# Fitting a nanobody to a PadR regulator domain

The target is the transcription regulator PadR N-terminal domain-containing protein from Brevibacterium aurantiacum, and the sequence used may be just one domain of it. The site combines several helical segments with a loop at the C-terminal end.

Target sequence: MAPRRPNEDEEWLDARIESWVETYKKSMLTPAILALIAEHQPAGIATITDALTQRTGWQITERGLYRNVKRLQDSGFIANTDVNAPRTGAKRKELSLTKIGKEFLAGITDNFIELPDK

Starting nanobody: QVQLVESGGGLVQTGGSLRLSCAASGRTSRIIVMGWFRQAPGKEREFVSSIEWFVGITFYANSVKGRFTISRDNAKNTVYLQMNSLKAEDTAVYYCAAGHAGLGAGSNPDAYNYWGQGTQVTVSS

The structures and the effects on binding all come from computation, not measurement. Residues are numbered sequentially along each chain, without an antibody numbering scheme. Each candidate edits the nanobody and is compared with the baseline, the best design so far.

## CDR3 and its neighbouring loops

What does Ile32Leu + Gly104Met do to the starting design? It is predicted to bind better and becomes the baseline. In CDR1, Leu32 keeps isoleucine's contacts with target Val21 and Tyr24. In CDR3, Gly104 only grazed the target's C-terminal loop, whereas Met104 rests against its Ile113 and Leu115. The binder's Leu103 also gains a backbone hydrogen bond to target Tyr24. Covering hydrophobic surface with methionine plausibly helps, though the edits share the credit.

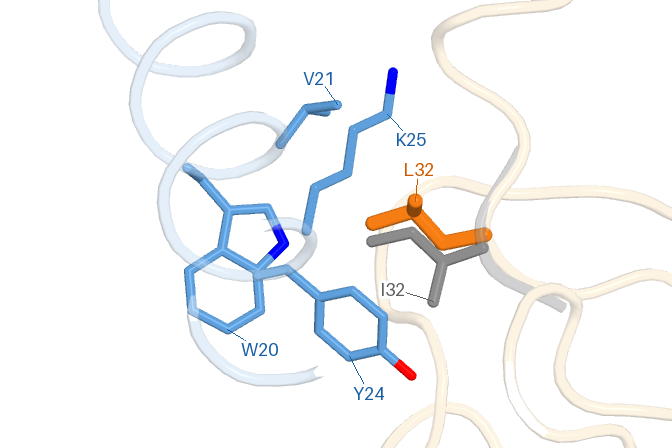
Ile32Leu beside target Trp20, Val21, Tyr24 and Lys25, with the old side chain gray, the new one orange and target residues blue. Each close-up shows one of several predicted models, with close polar atoms joined by dashes; the text counts only contacts that most of the models share.

How does Trp53Glu + Gly106Phe fare? The modelled interaction gets far weaker, with no reliable pose. Trp53 in CDR2 had brushed target Arg55, and Gly106 in CDR3 had brushed target Leu115. Both replacements look complementary to those partners, so the contacts do not explain the loss.

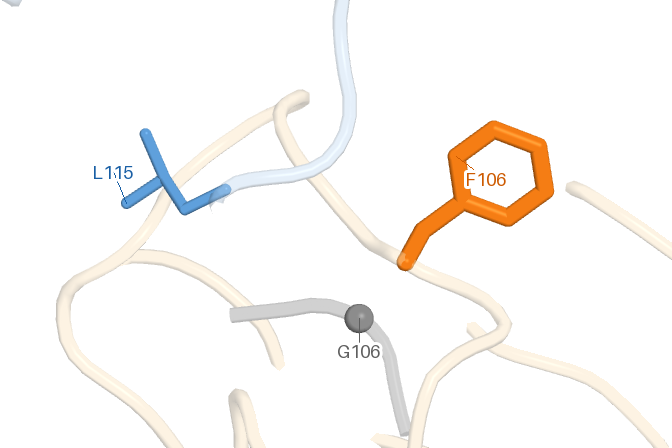
Gly106Phe near target Leu115.

What about Leu103Thr in CDR3? Predicted binding is about the same, and the baseline stays. Threonine keeps both the backbone hydrogen bond to target Tyr24 and the contact with target Phe112, so leucine's extra bulk seems dispensable here.

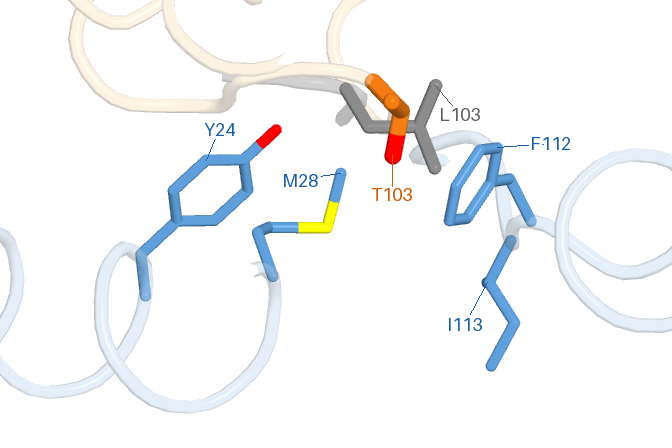
Leu103Thr among target Tyr24, Met28, Phe112 and Ile113.

How does CDR3 respond to Met104Arg + Ser107Arg? This candidate is predicted to bind far worse and cannot be placed with confidence. Met104 had covered target Ile113 and Leu115, while Ser107 lay lightly against target Leu115 and Pro116. Two positive charges may be a poor match for that nonpolar stretch.

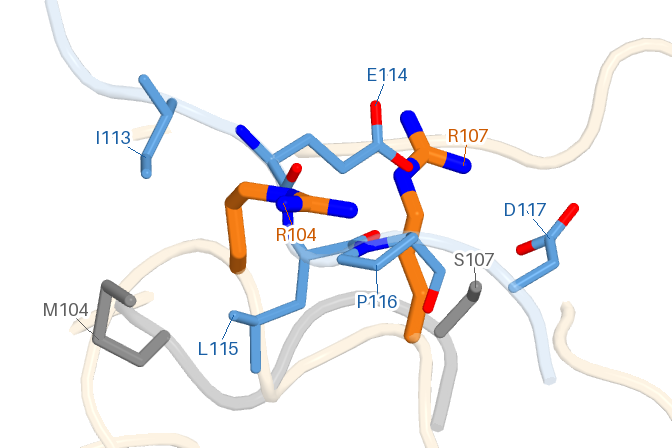
Met104Arg + Ser107Arg, laid onto the baseline pose beside target residues Ile113 to Asp117.

And Met104Arg + Pro109Ala? The modelled interaction is much weaker, and the pose is uncertain. The binder's Pro109 had no consistent target contact, though it may stiffen CDR3. Suspicion falls on Arg104, shared with the previous candidate, but neither pair isolates it.

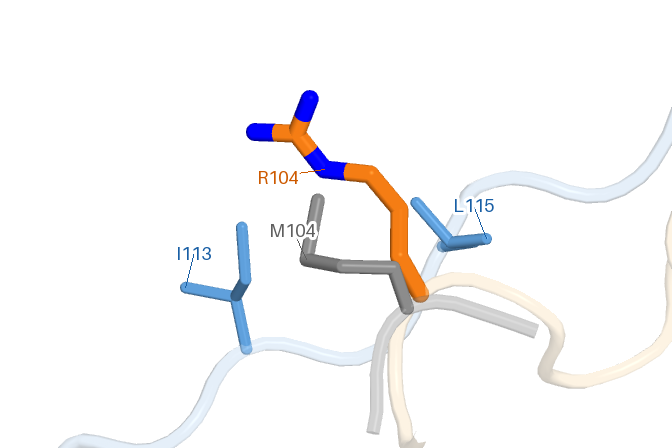
Met104Arg, laid onto the baseline pose beside target Ile113 and Leu115.

## Charged and nonpolar patches across the site

What follows from Arg27His + Gly106Thr? The design is predicted to bind worse, with no dependable pose. Arg27 in CDR1 had formed salt bridges with target Asp14 and Glu18, which a shorter, mostly neutral histidine would struggle to maintain. Replacing the flexible Gly106, near target Leu115, could also contribute.

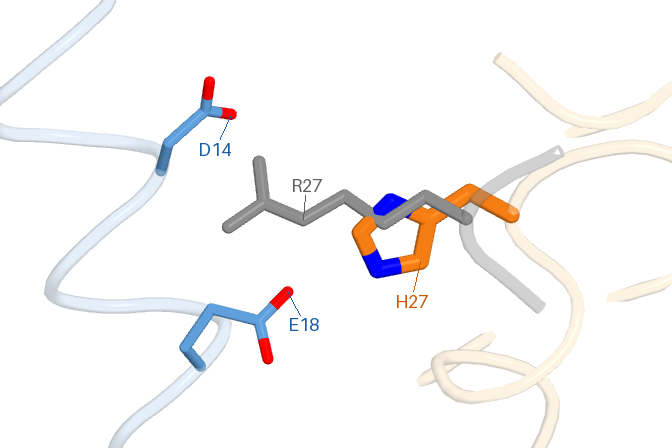
Arg27His near target Asp14 and Glu18.

What happens with Leu103Glu + Asn108Asp in CDR3? The modelled interaction weakens greatly, leaving the binder's placement unresolved. Leu103 had lain against target Phe112, and Asn108 had skimmed target Pro116. Carboxylates are costly to remove from water, and neither partner offers a compensating charge, which may explain the result.

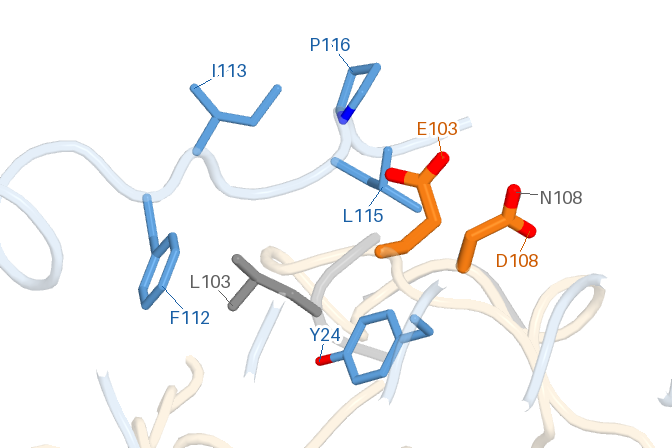
Leu103Glu + Asn108Asp, laid onto the baseline pose near target Tyr24, Phe112, Ile113, Leu115 and Pro116.

Where does Gly102Phe + Pro109Arg lead? Predicted binding is far worse, and no convincing pose emerges. Gly102 had only slight contact with target Tyr24, and Pro109 had no steady partner. A large ring might crowd the interface, or losing glycine and proline might reshape CDR3, but the contacts cannot settle it.

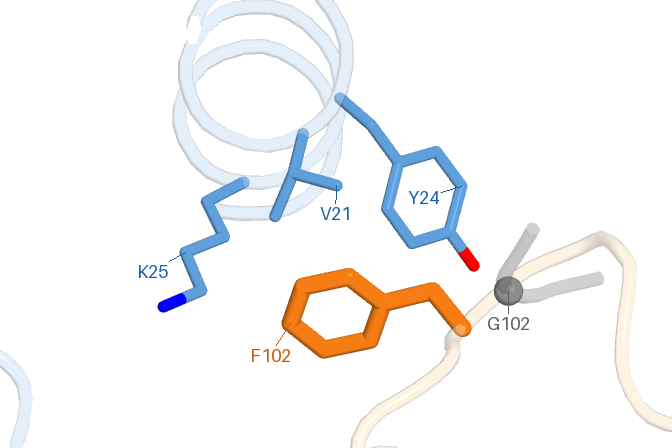
Gly102Phe beside target Val21, Tyr24 and Lys25.

How about Ile57Glu + Ala101Val? This pair is predicted to bind much worse, without a trustworthy pose. Ile57 in CDR2 had leaned on target Thr109, and Ala101 in CDR3 had just reached target Trp20. Charging a packing position or crowding the tryptophan could each be responsible.

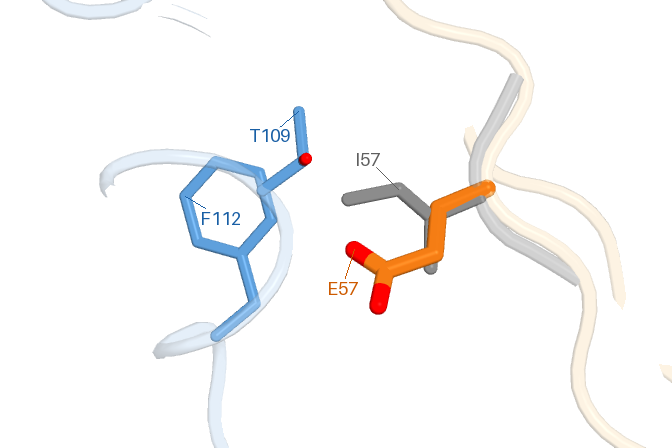
Ile57Glu, laid onto the baseline pose near target Thr109 and Phe112.

What is the effect of Arg30Gly + Ile57Val? The modelled interaction gets far weaker, and the pose is in doubt. Arg30 in CDR1 had made salt bridges to target Asp14 and Glu18 and lain against target Ile17. Glycine can supply neither charge nor side-chain packing, although shortening Ile57 beside target Thr109 may matter too.

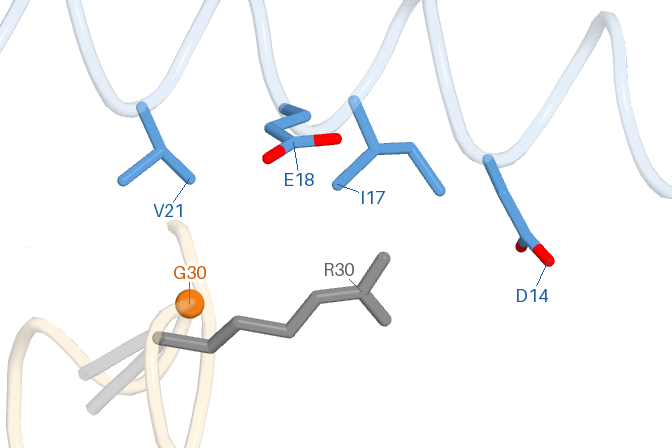
Arg30Gly near target Asp14, Ile17, Glu18 and Val21.

## Around target Tyr24 and the adjoining helices

The baseline is still Ile32Leu + Gly104Met, so what does Phe54Val in CDR2 do to it? It is predicted to bind better, and Val54 is carried forward. Phenylalanine touched target Tyr24, Lys25 and Thr56, while valine touches Tyr24 and Met28. The binder's Val55 also gains a backbone hydrogen bond to target Arg55. The smaller side chain may let the loop settle more snugly.

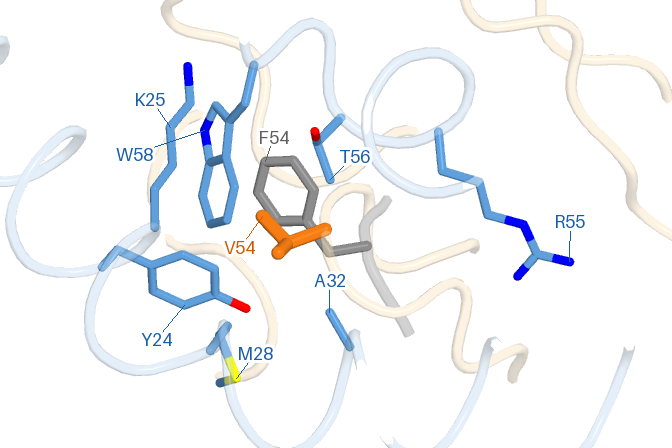
Phe54Val among target Tyr24, Lys25, Met28, Ala32, Arg55, Thr56 and Trp58.

What does Leu103Thr do with Val54 in place? The modelled interaction gets stronger, and Thr103 joins the baseline. It keeps its links to target Tyr24 and Phe112 but gives up leucine's contact with target Met28, and the binder's Ser29 loses a backbone hydrogen bond to target Lys25.

In return, Met104 packs against target Ile113 and pairs backbone to backbone with Leu115, while the binder's Asn108 hydrogen-bonds to the backbone of target Pro116. CDR3 seems to seat better. Since this edit was neutral earlier, its value evidently depends on the surrounding design.

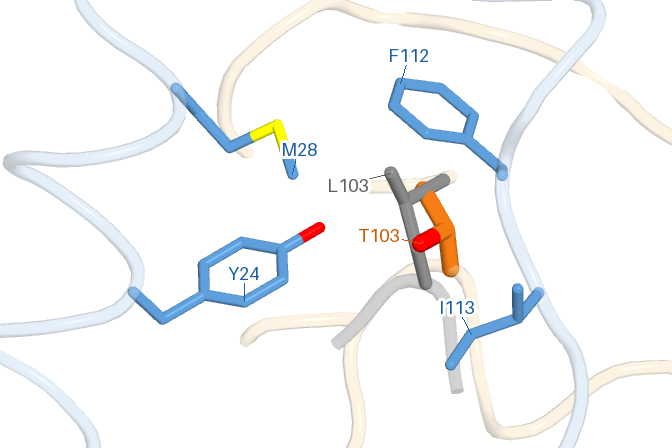
Leu103Thr beside target Tyr24, Met28, Phe112 and Ile113.

How does Arg30Thr + Gly56Gln compare? It is predicted to bind worse. Thr30 touches target Ile17 and Val21, but the salt bridges to target Asp14 and Glu18 are gone. In CDR2, Gln56 rests on target Arg55, which glycine hardly reached, and the binder's Arg72 no longer sits against that like charge. The lost salt bridges probably outweigh these gains, though the edits are not separated.

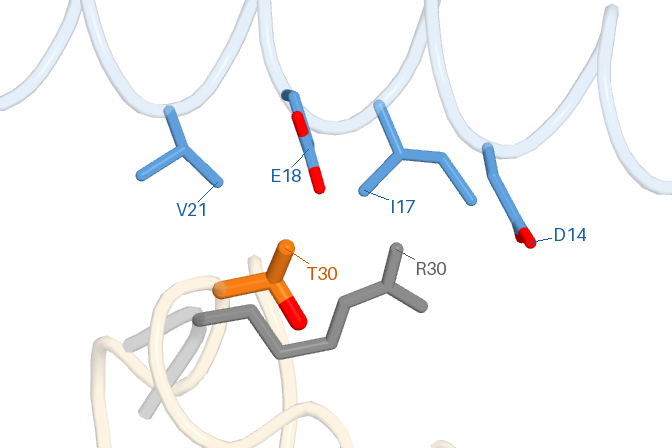
Arg30Thr near target Asp14, Ile17, Glu18 and Val21.

What does Val54Ala bring? The modelled interaction gets weaker. Alanine touches target Met28 and Trp58 but loses valine's contact with Tyr24 and its backbone hydrogen bond to Arg55. The binder's Leu32 also leaves target Lys25, and a few new contacts elsewhere do not compensate. Together, the three residues tried at position 54 suggest that an intermediate size fits best.

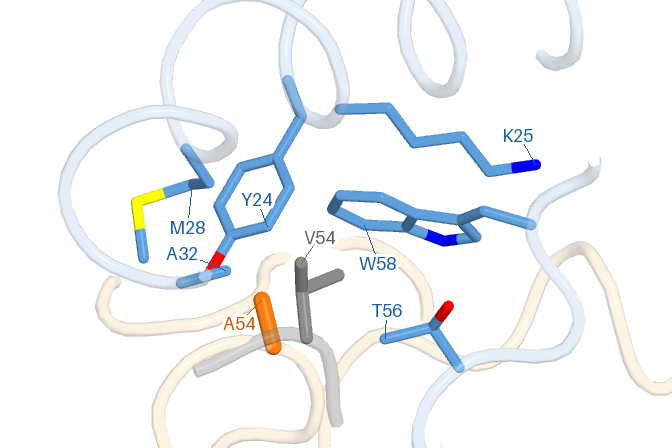
Val54Ala among target Tyr24, Lys25, Met28, Ala32, Thr56 and Trp58.

## Beside target Trp20 and Arg55

What comes of Phe59Asn + His100Tyr? The candidate is predicted to bind better, and both edits are kept. Position 59 in CDR2 has no steady target contact before or after. In CDR3, Tyr100 retains histidine's contact with target Ile17 and its backbone hydrogen bond to target Trp20, and now packs against that tryptophan too. The larger ring is a plausible cause, but an indirect effect of Asn59 remains possible.

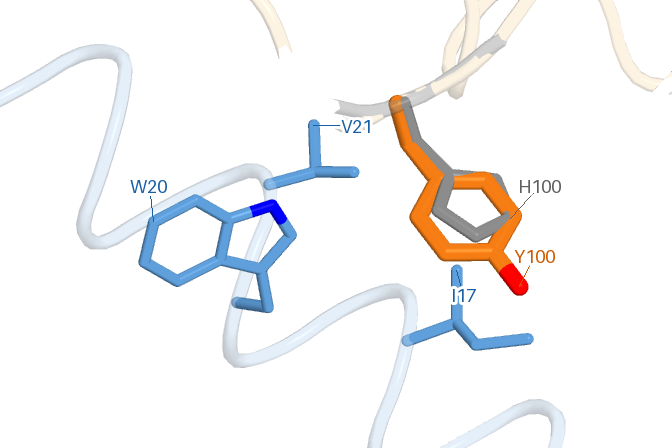
His100Tyr beside target Ile17, Trp20 and Val21.

What does Met104Arg do on its own? Predicted binding is far worse, with no credible pose. In this baseline, methionine nestles among target Trp20, Ile113 and Leu115 and shares a backbone hydrogen bond with Leu115. This edit alone is enough to cause the loss, probably because it puts a charge into a hydrophobic patch.

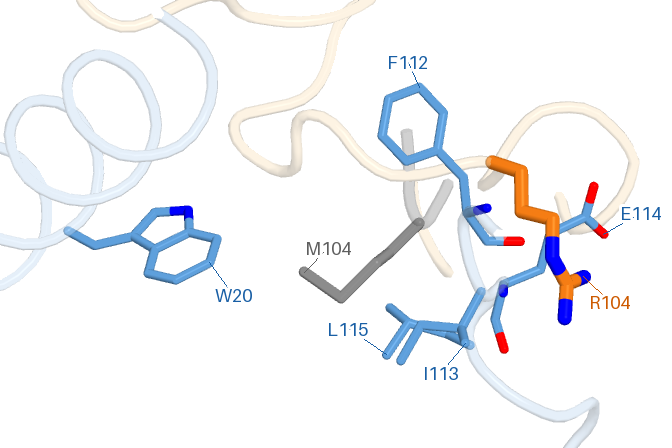
Met104Arg, laid onto the baseline pose among target Trp20 and Phe112 to Leu115.

How does Trp53Gln in CDR2 turn out? The modelled interaction gets stronger, and the edit is kept. Tryptophan scarcely met target Arg55, whereas glutamine hydrogen-bonds to its backbone. The binder's Val54 gains contact with target Lys25, and framework Arg72 no longer presses against target Arg55, likely easing repulsion. Glutamine's amide can donate a hydrogen bond, unlike the charged glutamate tried here earlier, although that candidate also changed Gly106.

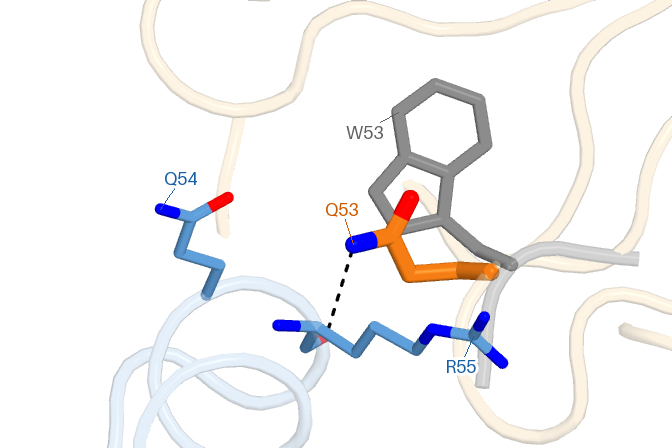
Trp53Gln beside target Gln54 and Arg55.

## The whole interface

The best design carries Ile32Leu + Trp53Gln + Phe54Val + Phe59Asn + His100Tyr + Leu103Thr + Gly104Met. It is predicted to bind far better than the start, with a confidently modelled interface.

Final nanobody: QVQLVESGGGLVQTGGSLRLSCAASGRTSRILVMGWFRQAPGKEREFVSSIEQVVGITNYANSVKGRFTISRDNAKNTVYLQMNSLKAEDTAVYYCAAGYAGTMAGSNPDAYNYWGQGTQVTVSS

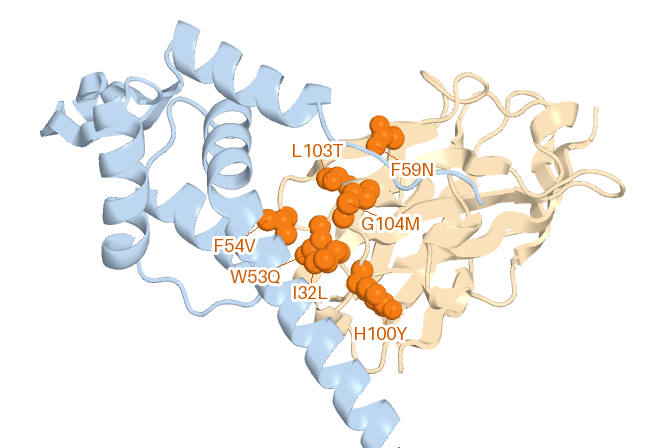
The final complex, with the target pale blue, the binder pale orange and side chains that differ from the start as orange spheres.

The predictions favor arginines at binder positions 27 and 30, facing the target's acidic Asp14 and Glu18. Around target Tyr24 and Met28, they favor moderately sized nonpolar residues, Leu32, Val54 and Val55, with the binder's Glu52 hydrogen-bonding to the tyrosine. A neutral amide at binder position 53 suits the backbone of target Arg55, and binder Ile57 covers target Thr109 and Phe112.

In CDR3, the favored set is Tyr100 against target Ile17 and Trp20, a compact Thr103 beside target Phe112, and a hydrophobic Met104 among target Trp20, Ile113 and Leu115.

The clearest things to avoid are arginine at binder position 104 and either phenylalanine or alanine in place of Val54. With less certainty, because the edits came in pairs, the predictions also disfavor removing the CDR1 arginines, placing acids at 57 or 103, and replacing Gly102, Gly106 or Pro109.